Side-chain swaps in a nanobody against a bacterial glutathione S-transferase

The target is a bacterial protein annotated as a glutathione S-transferase, or possibly one domain of it. The site is made mostly of loops rich in acidic residues, with contributions from helix and strand.

Target sequence: MTAPFILHIVPRSAWETAQSAGSYRGDTLDTEGFIHCSTVAQVLGPANIRFHGQQDLLLLRIDAGKVRSEIIYEDCYDSGDVFPHIYGLLNLDAVTEVIDFPPNQDGSFSLPSSLRG

Starting nanobody sequence: EVQLVESGGGLVQPGGSLRLSCAASGFSFSRLAMYWVRQAPGKGLEWVATISNNGGNTYYVDSVKGRFTISRDNAKKSLYLQMNSLRAEDTAVYYCARPKYYLGSGPPTNEESLYRGQGTLVTVSS

Backbone model:
Amino acid sequence: MTAPFILHIVPRSAWETAQSAGSYRGDTLDTEGFIHCSTVAQVLGPANIRFHGQQDLLLLRIDAGKVRSEIIYEDCYDSGDVFPHIYGLLNLDAVTEVIDFPPNQDGSFSLPSSLRG
Amino acid sequence: EVQLVESGGGLVQPGGSLRLSCAASGFSFSRLAMYWVRQAPGKGLEWVATISNNGGNTYYVDSVKGRFTISRDNAKKSLYLQMNSLRAEDTAVYYCARPKYYLGSGPPTNEESLYRGQGTLVTVSS
């Protein structure tokens, strides 16, 4: 049985720092109190708006059932959609796959083939 | 509807001070980090300062550290920028801003990723 999963976009260098540290903080834990995540259906919205044209990004595939911090679905940005937010550090054993996430030539993003349903 | 209305700009001499205000509405202001950005004449948008949702953490571009102080009042849904020791290089339109979407990264770096107001002009000139 495949556990439900959520996705997080992260620069490669930030992920490498997390692997050395033993847990992932992200850059919004201190500013907002949670790590921003997306479902597969949601991830391209933030990707195309926040990360357009950025190189060296990764998608973290996160097993929601293994995350020790609380996950709350909420719409903090009035997007019209609720997004999963991890309220605390992300334990690395919850990350089941790390996927390269390069932009297309025009700077937009497409889902990696391993995530296409 | 997200609305951000800046005020407090004006003409000031070098070394002077101004306090900018921003009235926010249409979103959960207390849940979000907030930002000041500025645009000097003929230039692109520059990040100035960030404040965490509860006000406990602040961040500044190096050129304003020690001179500018970002603050917020969540009960009043208001964001502030205290600007001291102003320099000619601080001349710009200042905008209160929040990101449209926020996934993983720090302060906003893309103009199209922001809600911002109409701005308030700060002119530092003798």

On the target, the site centers on the loop from Asp27 to His36, the helical residues Pro46, Ile49 and Arg50, and the stretch from Glu74 to Asp78. The nanobody meets it with its three binding loops, CDR1, CDR2 and CDR3. Numbering runs sequentially along each chain and follows no antibody scheme.

All structures and binding effects here are computed, and experiments might show something different. Each mutant is made from and compared with the incumbent, the best design so far.

1. What does Pro107→Arg do in the binder's CDR3? The mutant is predicted to bind more weakly, so the starting design remains the incumbent. Pro107 has no lasting contact with the target, and the mutant cannot be placed reliably, so contacts do not explain the loss. Proline restricts the backbone and may help this loop hold its shape.

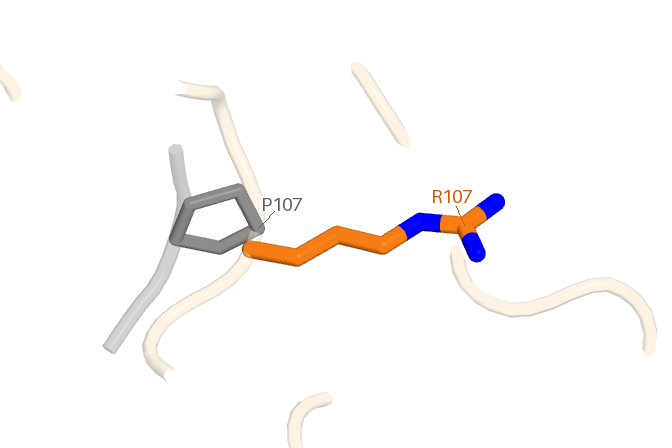
Pro107→Arg is overlaid on the earlier pose, with the old side chain gray and the new one orange; target residues, blue in close-ups, are too distant to appear. Each close-up shows one of several predicted models, with close polar atoms joined by dashes; the text follows the consensus of the predictions, so the two can differ.

2. How does Ala33→Glu fare in CDR1? It is predicted to destabilize the complex greatly, and alanine stays. Ala33 only grazes the target's Thr31 and Glu32, and the mutant has no dependable modelled position. A longer, negative side chain would plausibly crowd this spot and repel Glu32.

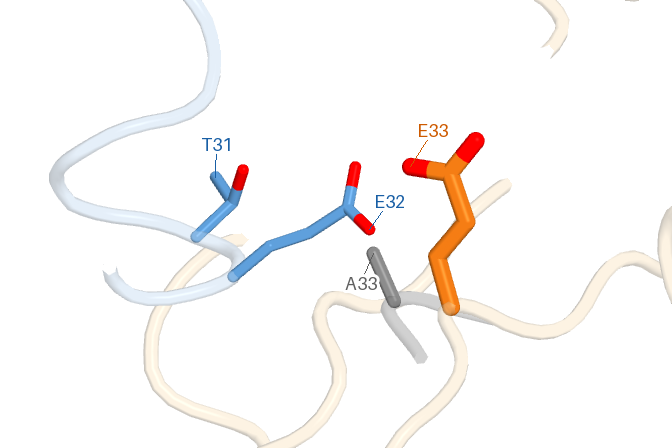
Ala33→Glu is shown beside target Thr31 and Glu32.

3. What happens when Gly26→Tyr adds a ring to CDR1? Predicted binding is essentially unchanged, and the swap is not kept. Like glycine, tyrosine merely brushes the target's Asp78, while elsewhere the binder's Pro99 loses its packing against target Tyr77. Position 26 seems to lie at the rim, where extra bulk finds little to do.

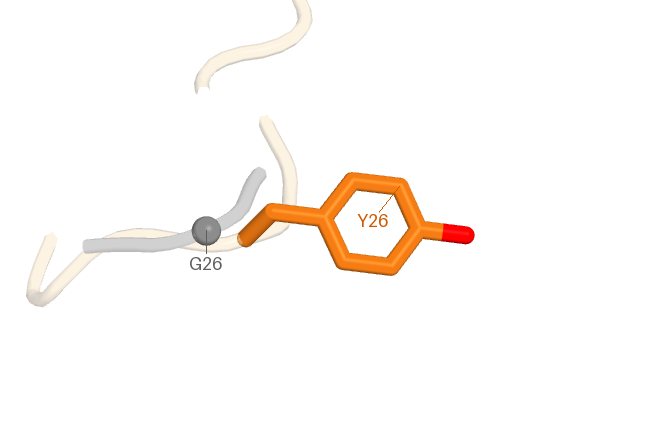
Gly26→Tyr is shown with no target residue near enough to draw.

4. What comes of Tyr101→Gln in CDR3? This mutant is predicted to bind more weakly and is set aside. Tyr101 rests against the target's Pro46, Ile49 and Ser79, whereas the arrangement with glutamine is uncertain. A polar amide is probably a poor partner for the nonpolar surfaces of proline and isoleucine.

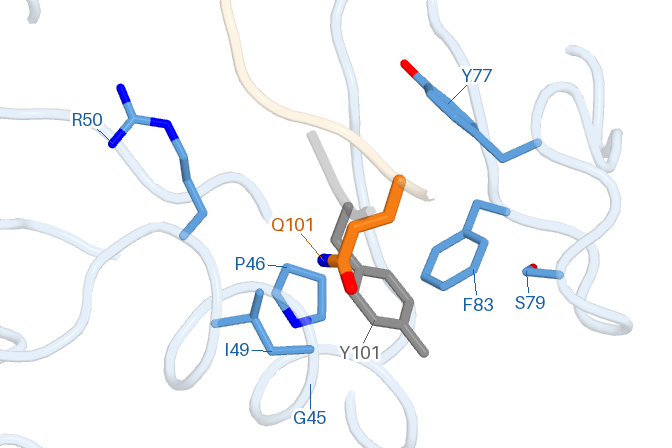
Tyr101→Gln is shown among target residues including Pro46, Ile49, Arg50 and Ser79.

5. How does Tyr101→Val compare at the same position? It is predicted to bind far more tightly and becomes the incumbent. Valine keeps contact with target Ile49 and trades Pro46 and Ser79 for Arg50. The binder's Tyr102 now lies against Pro46, and its Thr109 and Asn110 hydrogen-bond to the backbones of target Arg50 and Ile49, respectively, although its Arg98 stops packing against target Tyr77. A compact nonpolar side chain may suit this patch while letting the rest of CDR3 settle against the helix.

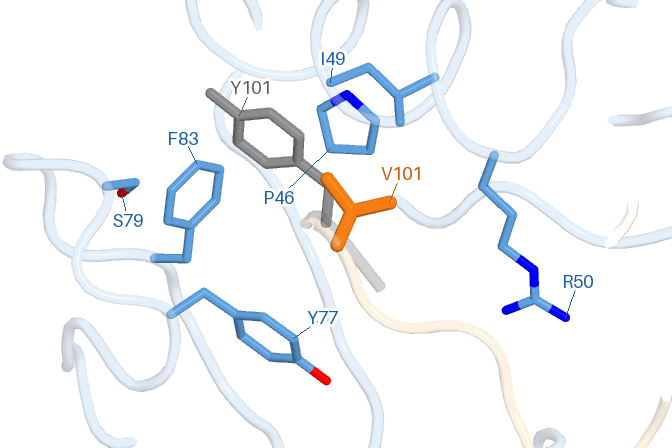
Tyr101→Val is shown with target Pro46, Ile49, Arg50, Tyr77, Ser79 and Phe83.

6. What is the effect of Gly104→His, further along CDR3? The swap is predicted to destabilize the complex severely, so glycine is retained. Gly104 lightly touches the target's Asp27, Thr28, Thr31 and Arg50, and no trustworthy arrangement emerges with histidine. There may be no room for a ring here, or the loop may need a bend that glycine makes most easily.

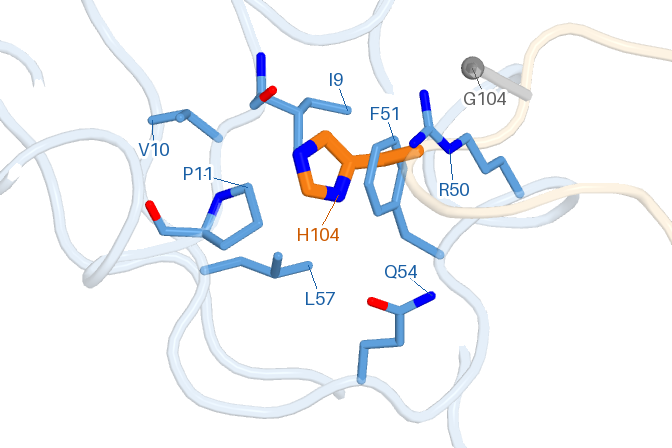
Gly104→His is overlaid on the earlier pose, near target residues including Ile9, Arg50, Phe51 and Gln54.

7. What follows from Leu103→Asp next door? Much weaker binding is predicted, and the incumbent stands. Leu103 lies against target Arg50 and hydrogen-bonds to it through its own backbone. Aspartate might seem a natural partner for arginine, but the mutant finds no reliable placement. Leucine's nonpolar bulk probably matters, and shielding a charge from water is costly unless its partner is well aligned.

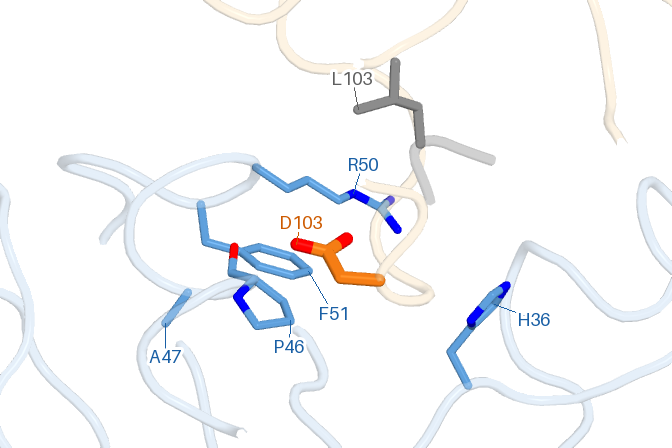
Leu103→Asp is overlaid on the earlier pose, with target His36, Pro46, Ala47, Arg50 and Phe51.

8. How does CDR2 respond to Ser52→Leu? The mutant is predicted to bind far more weakly and is dropped. Ser52 sits against target Thr31, but with leucine the geometry of the complex is in doubt. The larger side chain may push away a target loop that the binder's Asn53, Asn57 and Tyr59 also contact.

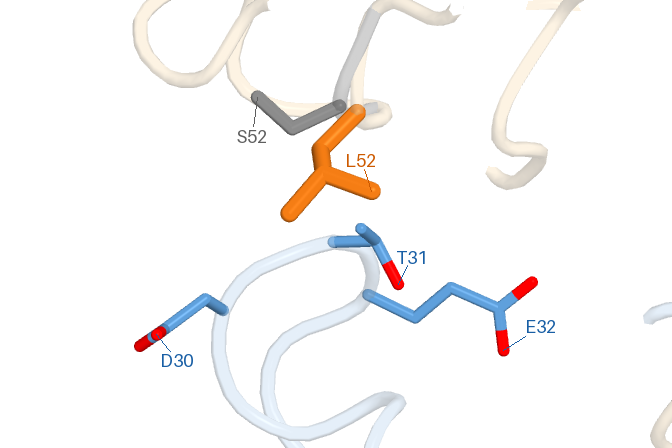
Ser52→Leu is overlaid on the earlier pose, beside target Asp30, Thr31 and Glu32.

9. What does Arg98→Met do at the start of CDR3? It is predicted to destabilize the complex markedly, so arginine stays. In the incumbent, Arg98 hydrogen-bonds to the backbone of target Tyr77 and forms a salt bridge with Asp78. The mutant's contacts are uncertain, but methionine, though long and flexible, has neither the charge nor the hydrogen-bond donors for that role.

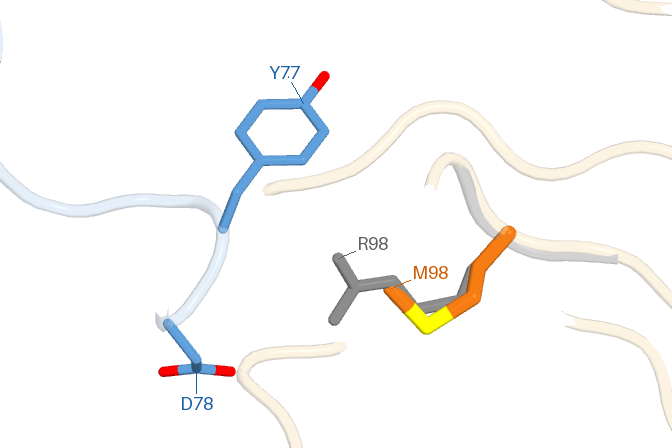
Arg98→Met is overlaid on the earlier pose, next to target Tyr77 and Asp78.

10. What about Arg31→Leu in CDR1? This mutant is predicted to bind much more weakly and is not carried forward. Arg31 forms a salt bridge with target Glu74, and the leucine version cannot be positioned with confidence. Losing that charge pair is a likely cause, since leucine offers an acidic residue no polar partner.

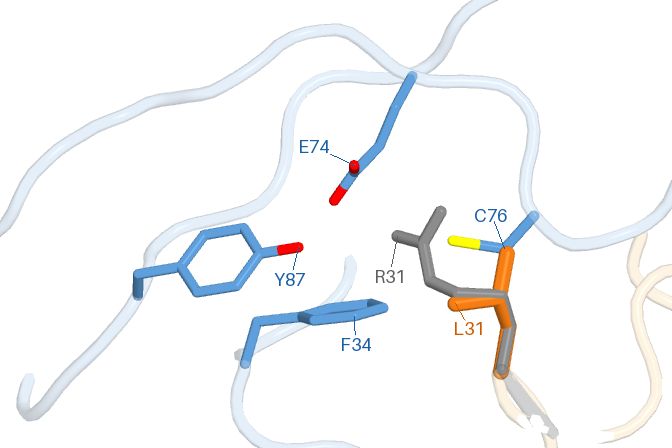
Arg31→Leu is overlaid on the earlier pose, with target Phe34, Glu74, Cys76 and Tyr87.

11. How does Val101→Trp play out in CDR3? It is predicted to bind more weakly, and valine keeps its place. Tryptophan retains contact with target Ile49 and Arg50 and also reaches Pro46, Ser79 and Phe83. However, the binder's Tyr102 stops packing against Pro46 and Arg50, despite gaining a backbone hydrogen bond to Arg50, and its Asn110 loses the bond to Ile49's backbone. The large ring appears to gain contact at its neighbors' expense, which would also fit valine's advantage over tyrosine.

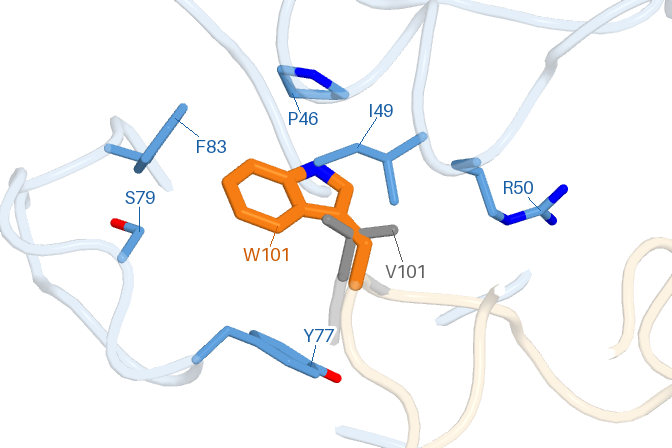
Val101→Trp is shown with target Pro46, Ile49, Arg50, Tyr77, Ser79 and Phe83.

12. What results from Ser28→Lys in CDR1? The swap is predicted to stabilize the complex and joins Val101 in a new incumbent. Serine only skims target Asp78, while lysine forms a salt bridge with it and hydrogen-bonds to the backbone of Asp75. The binder's Arg31 also gains a hydrogen bond to target Tyr87, though its Arg98 gives up the salt bridge to Asp78. Lysine's reach and positive charge seem well matched to this acidic loop.

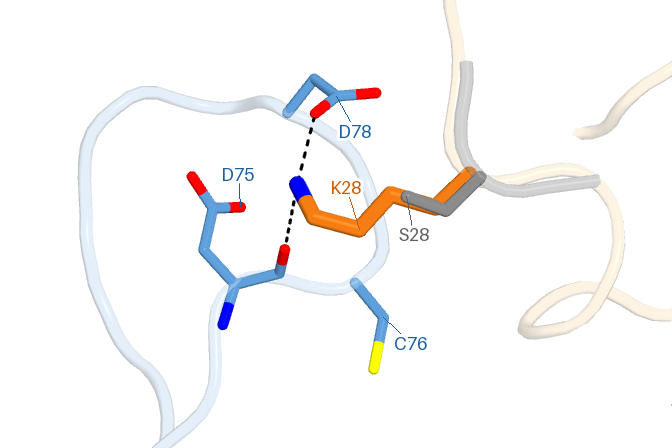
Ser28→Lys is shown beside target Asp75, Cys76 and Asp78.

13. How does Tyr102→Leu fare in CDR3? Binding is predicted to be far weaker, so tyrosine remains. Tyr102 nestles among the target's Thr28, His36, Pro46, Arg50 and Tyr77, linking both loops with the helix. The mutant yields no convincing complex. Leucine is nonpolar but shorter and not flat, so it probably cannot fill the same space.

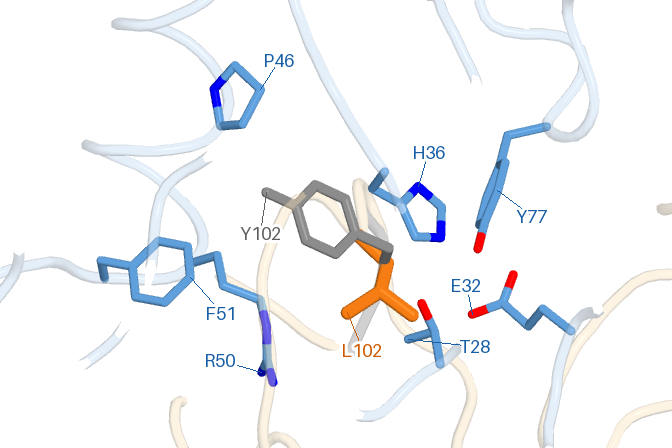
Tyr102→Leu is shown among target residues including Thr28, His36, Pro46, Arg50 and Tyr77.

14. What does Tyr102→Lys do there? It too is predicted to destabilize the complex greatly and is discarded. No reliable picture emerges of what replaces tyrosine's packing. Lysine has length but no ring, and it would bring a positive charge near target Arg50. Together, the swaps at this position suggest a need for a broad aromatic side chain.

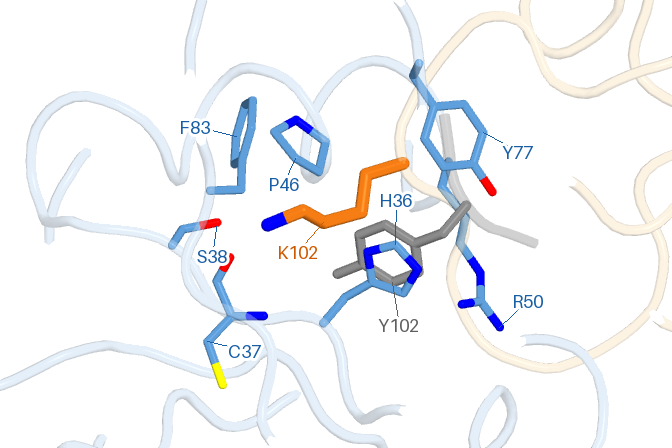
Tyr102→Lys is overlaid on the earlier pose, near target residues including His36, Pro46, Arg50 and Tyr77.

15. What happens with Leu32→Gln in CDR1? The mutant is predicted to bind much more weakly, leaving the incumbent in place. Leu32 presses against target Cys76 and Tyr77, and the glutamine version has no well-defined position on the target. The two side chains are roughly alike in size, which points to the loss of nonpolar character as the cause.

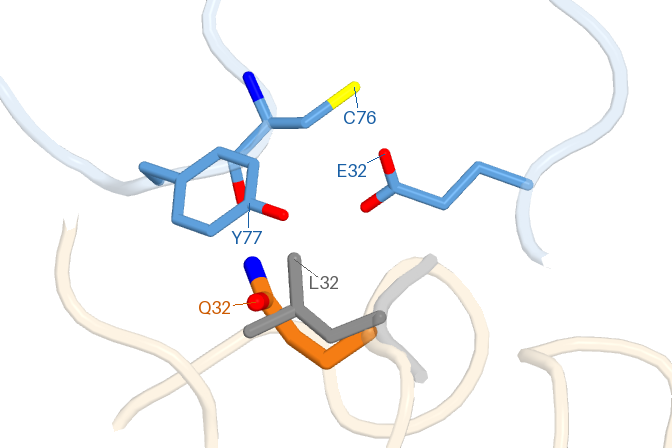
Leu32→Gln is overlaid on the earlier pose, with target Glu32, Cys76 and Tyr77.

16. What is the effect of Lys28→Thr in the same loop? It is predicted to destabilize the complex, and lysine is kept. The salt bridge to target Asp78 and the hydrogen bond to Asp75's backbone both disappear, and threonine makes no persistent contact. Like serine, it is uncharged and seems too short to engage this loop.

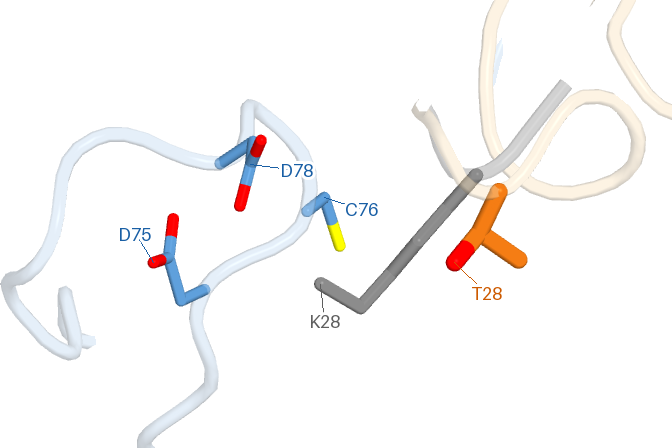
Lys28→Thr is shown beside target Asp75, Cys76 and Asp78.

17. What comes of Gly106→Thr in CDR3? The mutant is predicted to bind more tightly and becomes the incumbent. Neither residue makes lasting contact with the target, and the binder's Thr109 and Asn110 lose their hydrogen bonds to the backbones of target Arg50 and Ile49. The contacts therefore do not explain the gain. Threonine might limit the loop's flexibility, but that is conjecture.

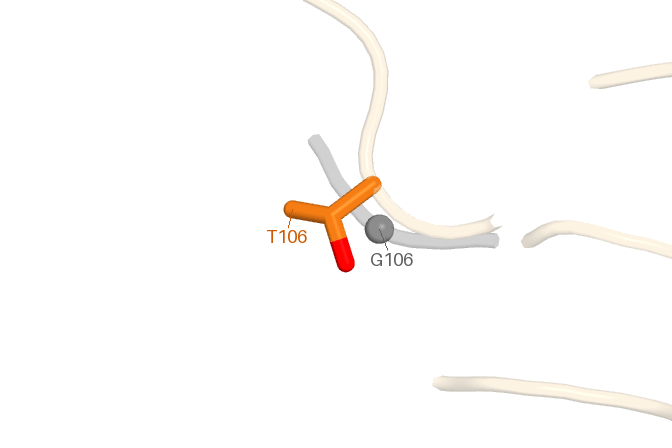
Gly106→Thr is shown with no target residue near enough to draw.

The best design overall carries Ser28→Lys, Tyr101→Val and Gly106→Thr, and it is predicted to bind far more tightly than the starting nanobody.

Final sequence: EVQLVESGGGLVQPGGSLRLSCAASGFKFSRLAMYWVRQAPGKGLEWVATISNNGGNTYYVDSVKGRFTISRDNAKKSLYLQMNSLRAEDTAVYYCARPKVYLGSTPPTNEESLYRGQGTLVTVSS

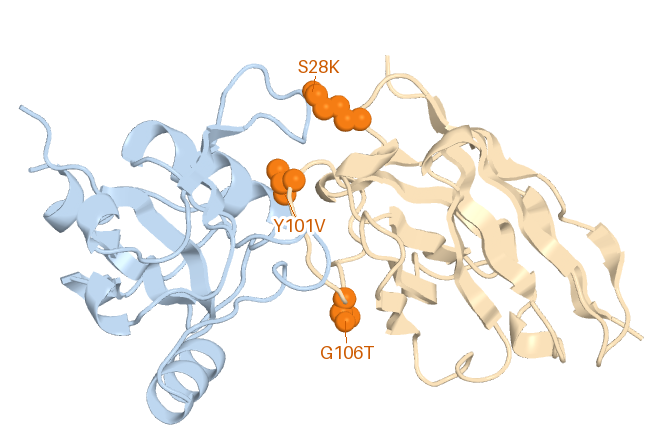
The whole final complex is shown with the target pale blue, the binder pale orange and the side chains that differ from the start as orange spheres.

Against this target, the predictions favor long, positive side chains facing the acidic stretch from Glu74 to Asp78. In the final model, the binder's Arg31 pairs with target Glu74, and its Lys28 shares target Asp78 with Arg98, whose salt bridge is present again. Beside them, a nonpolar residue at binder position 32 is favored for covering target Cys76 and Tyr77.

Around the target's helix, the predictions favor a compact nonpolar residue at binder position 101, the aromatic Tyr102 and the nonpolar Leu103. Facing target Thr31, they favor keeping the binder's Ala33, Ser52 and Gly104 small, while its Asn53 and Asn57, which are not varied here, supply hydrogen bonds to that loop's backbone. The binder's Thr106 and Pro107 are also preferred, perhaps for loop shape.

The modelled results argue against adding bulk at the small positions, putting polar or charged groups in place of nonpolar packing, and removing the positive charges or the ring at 102. They also disfavor a large ring at 101, where a side chain that leaves room for its neighbors appears to serve best.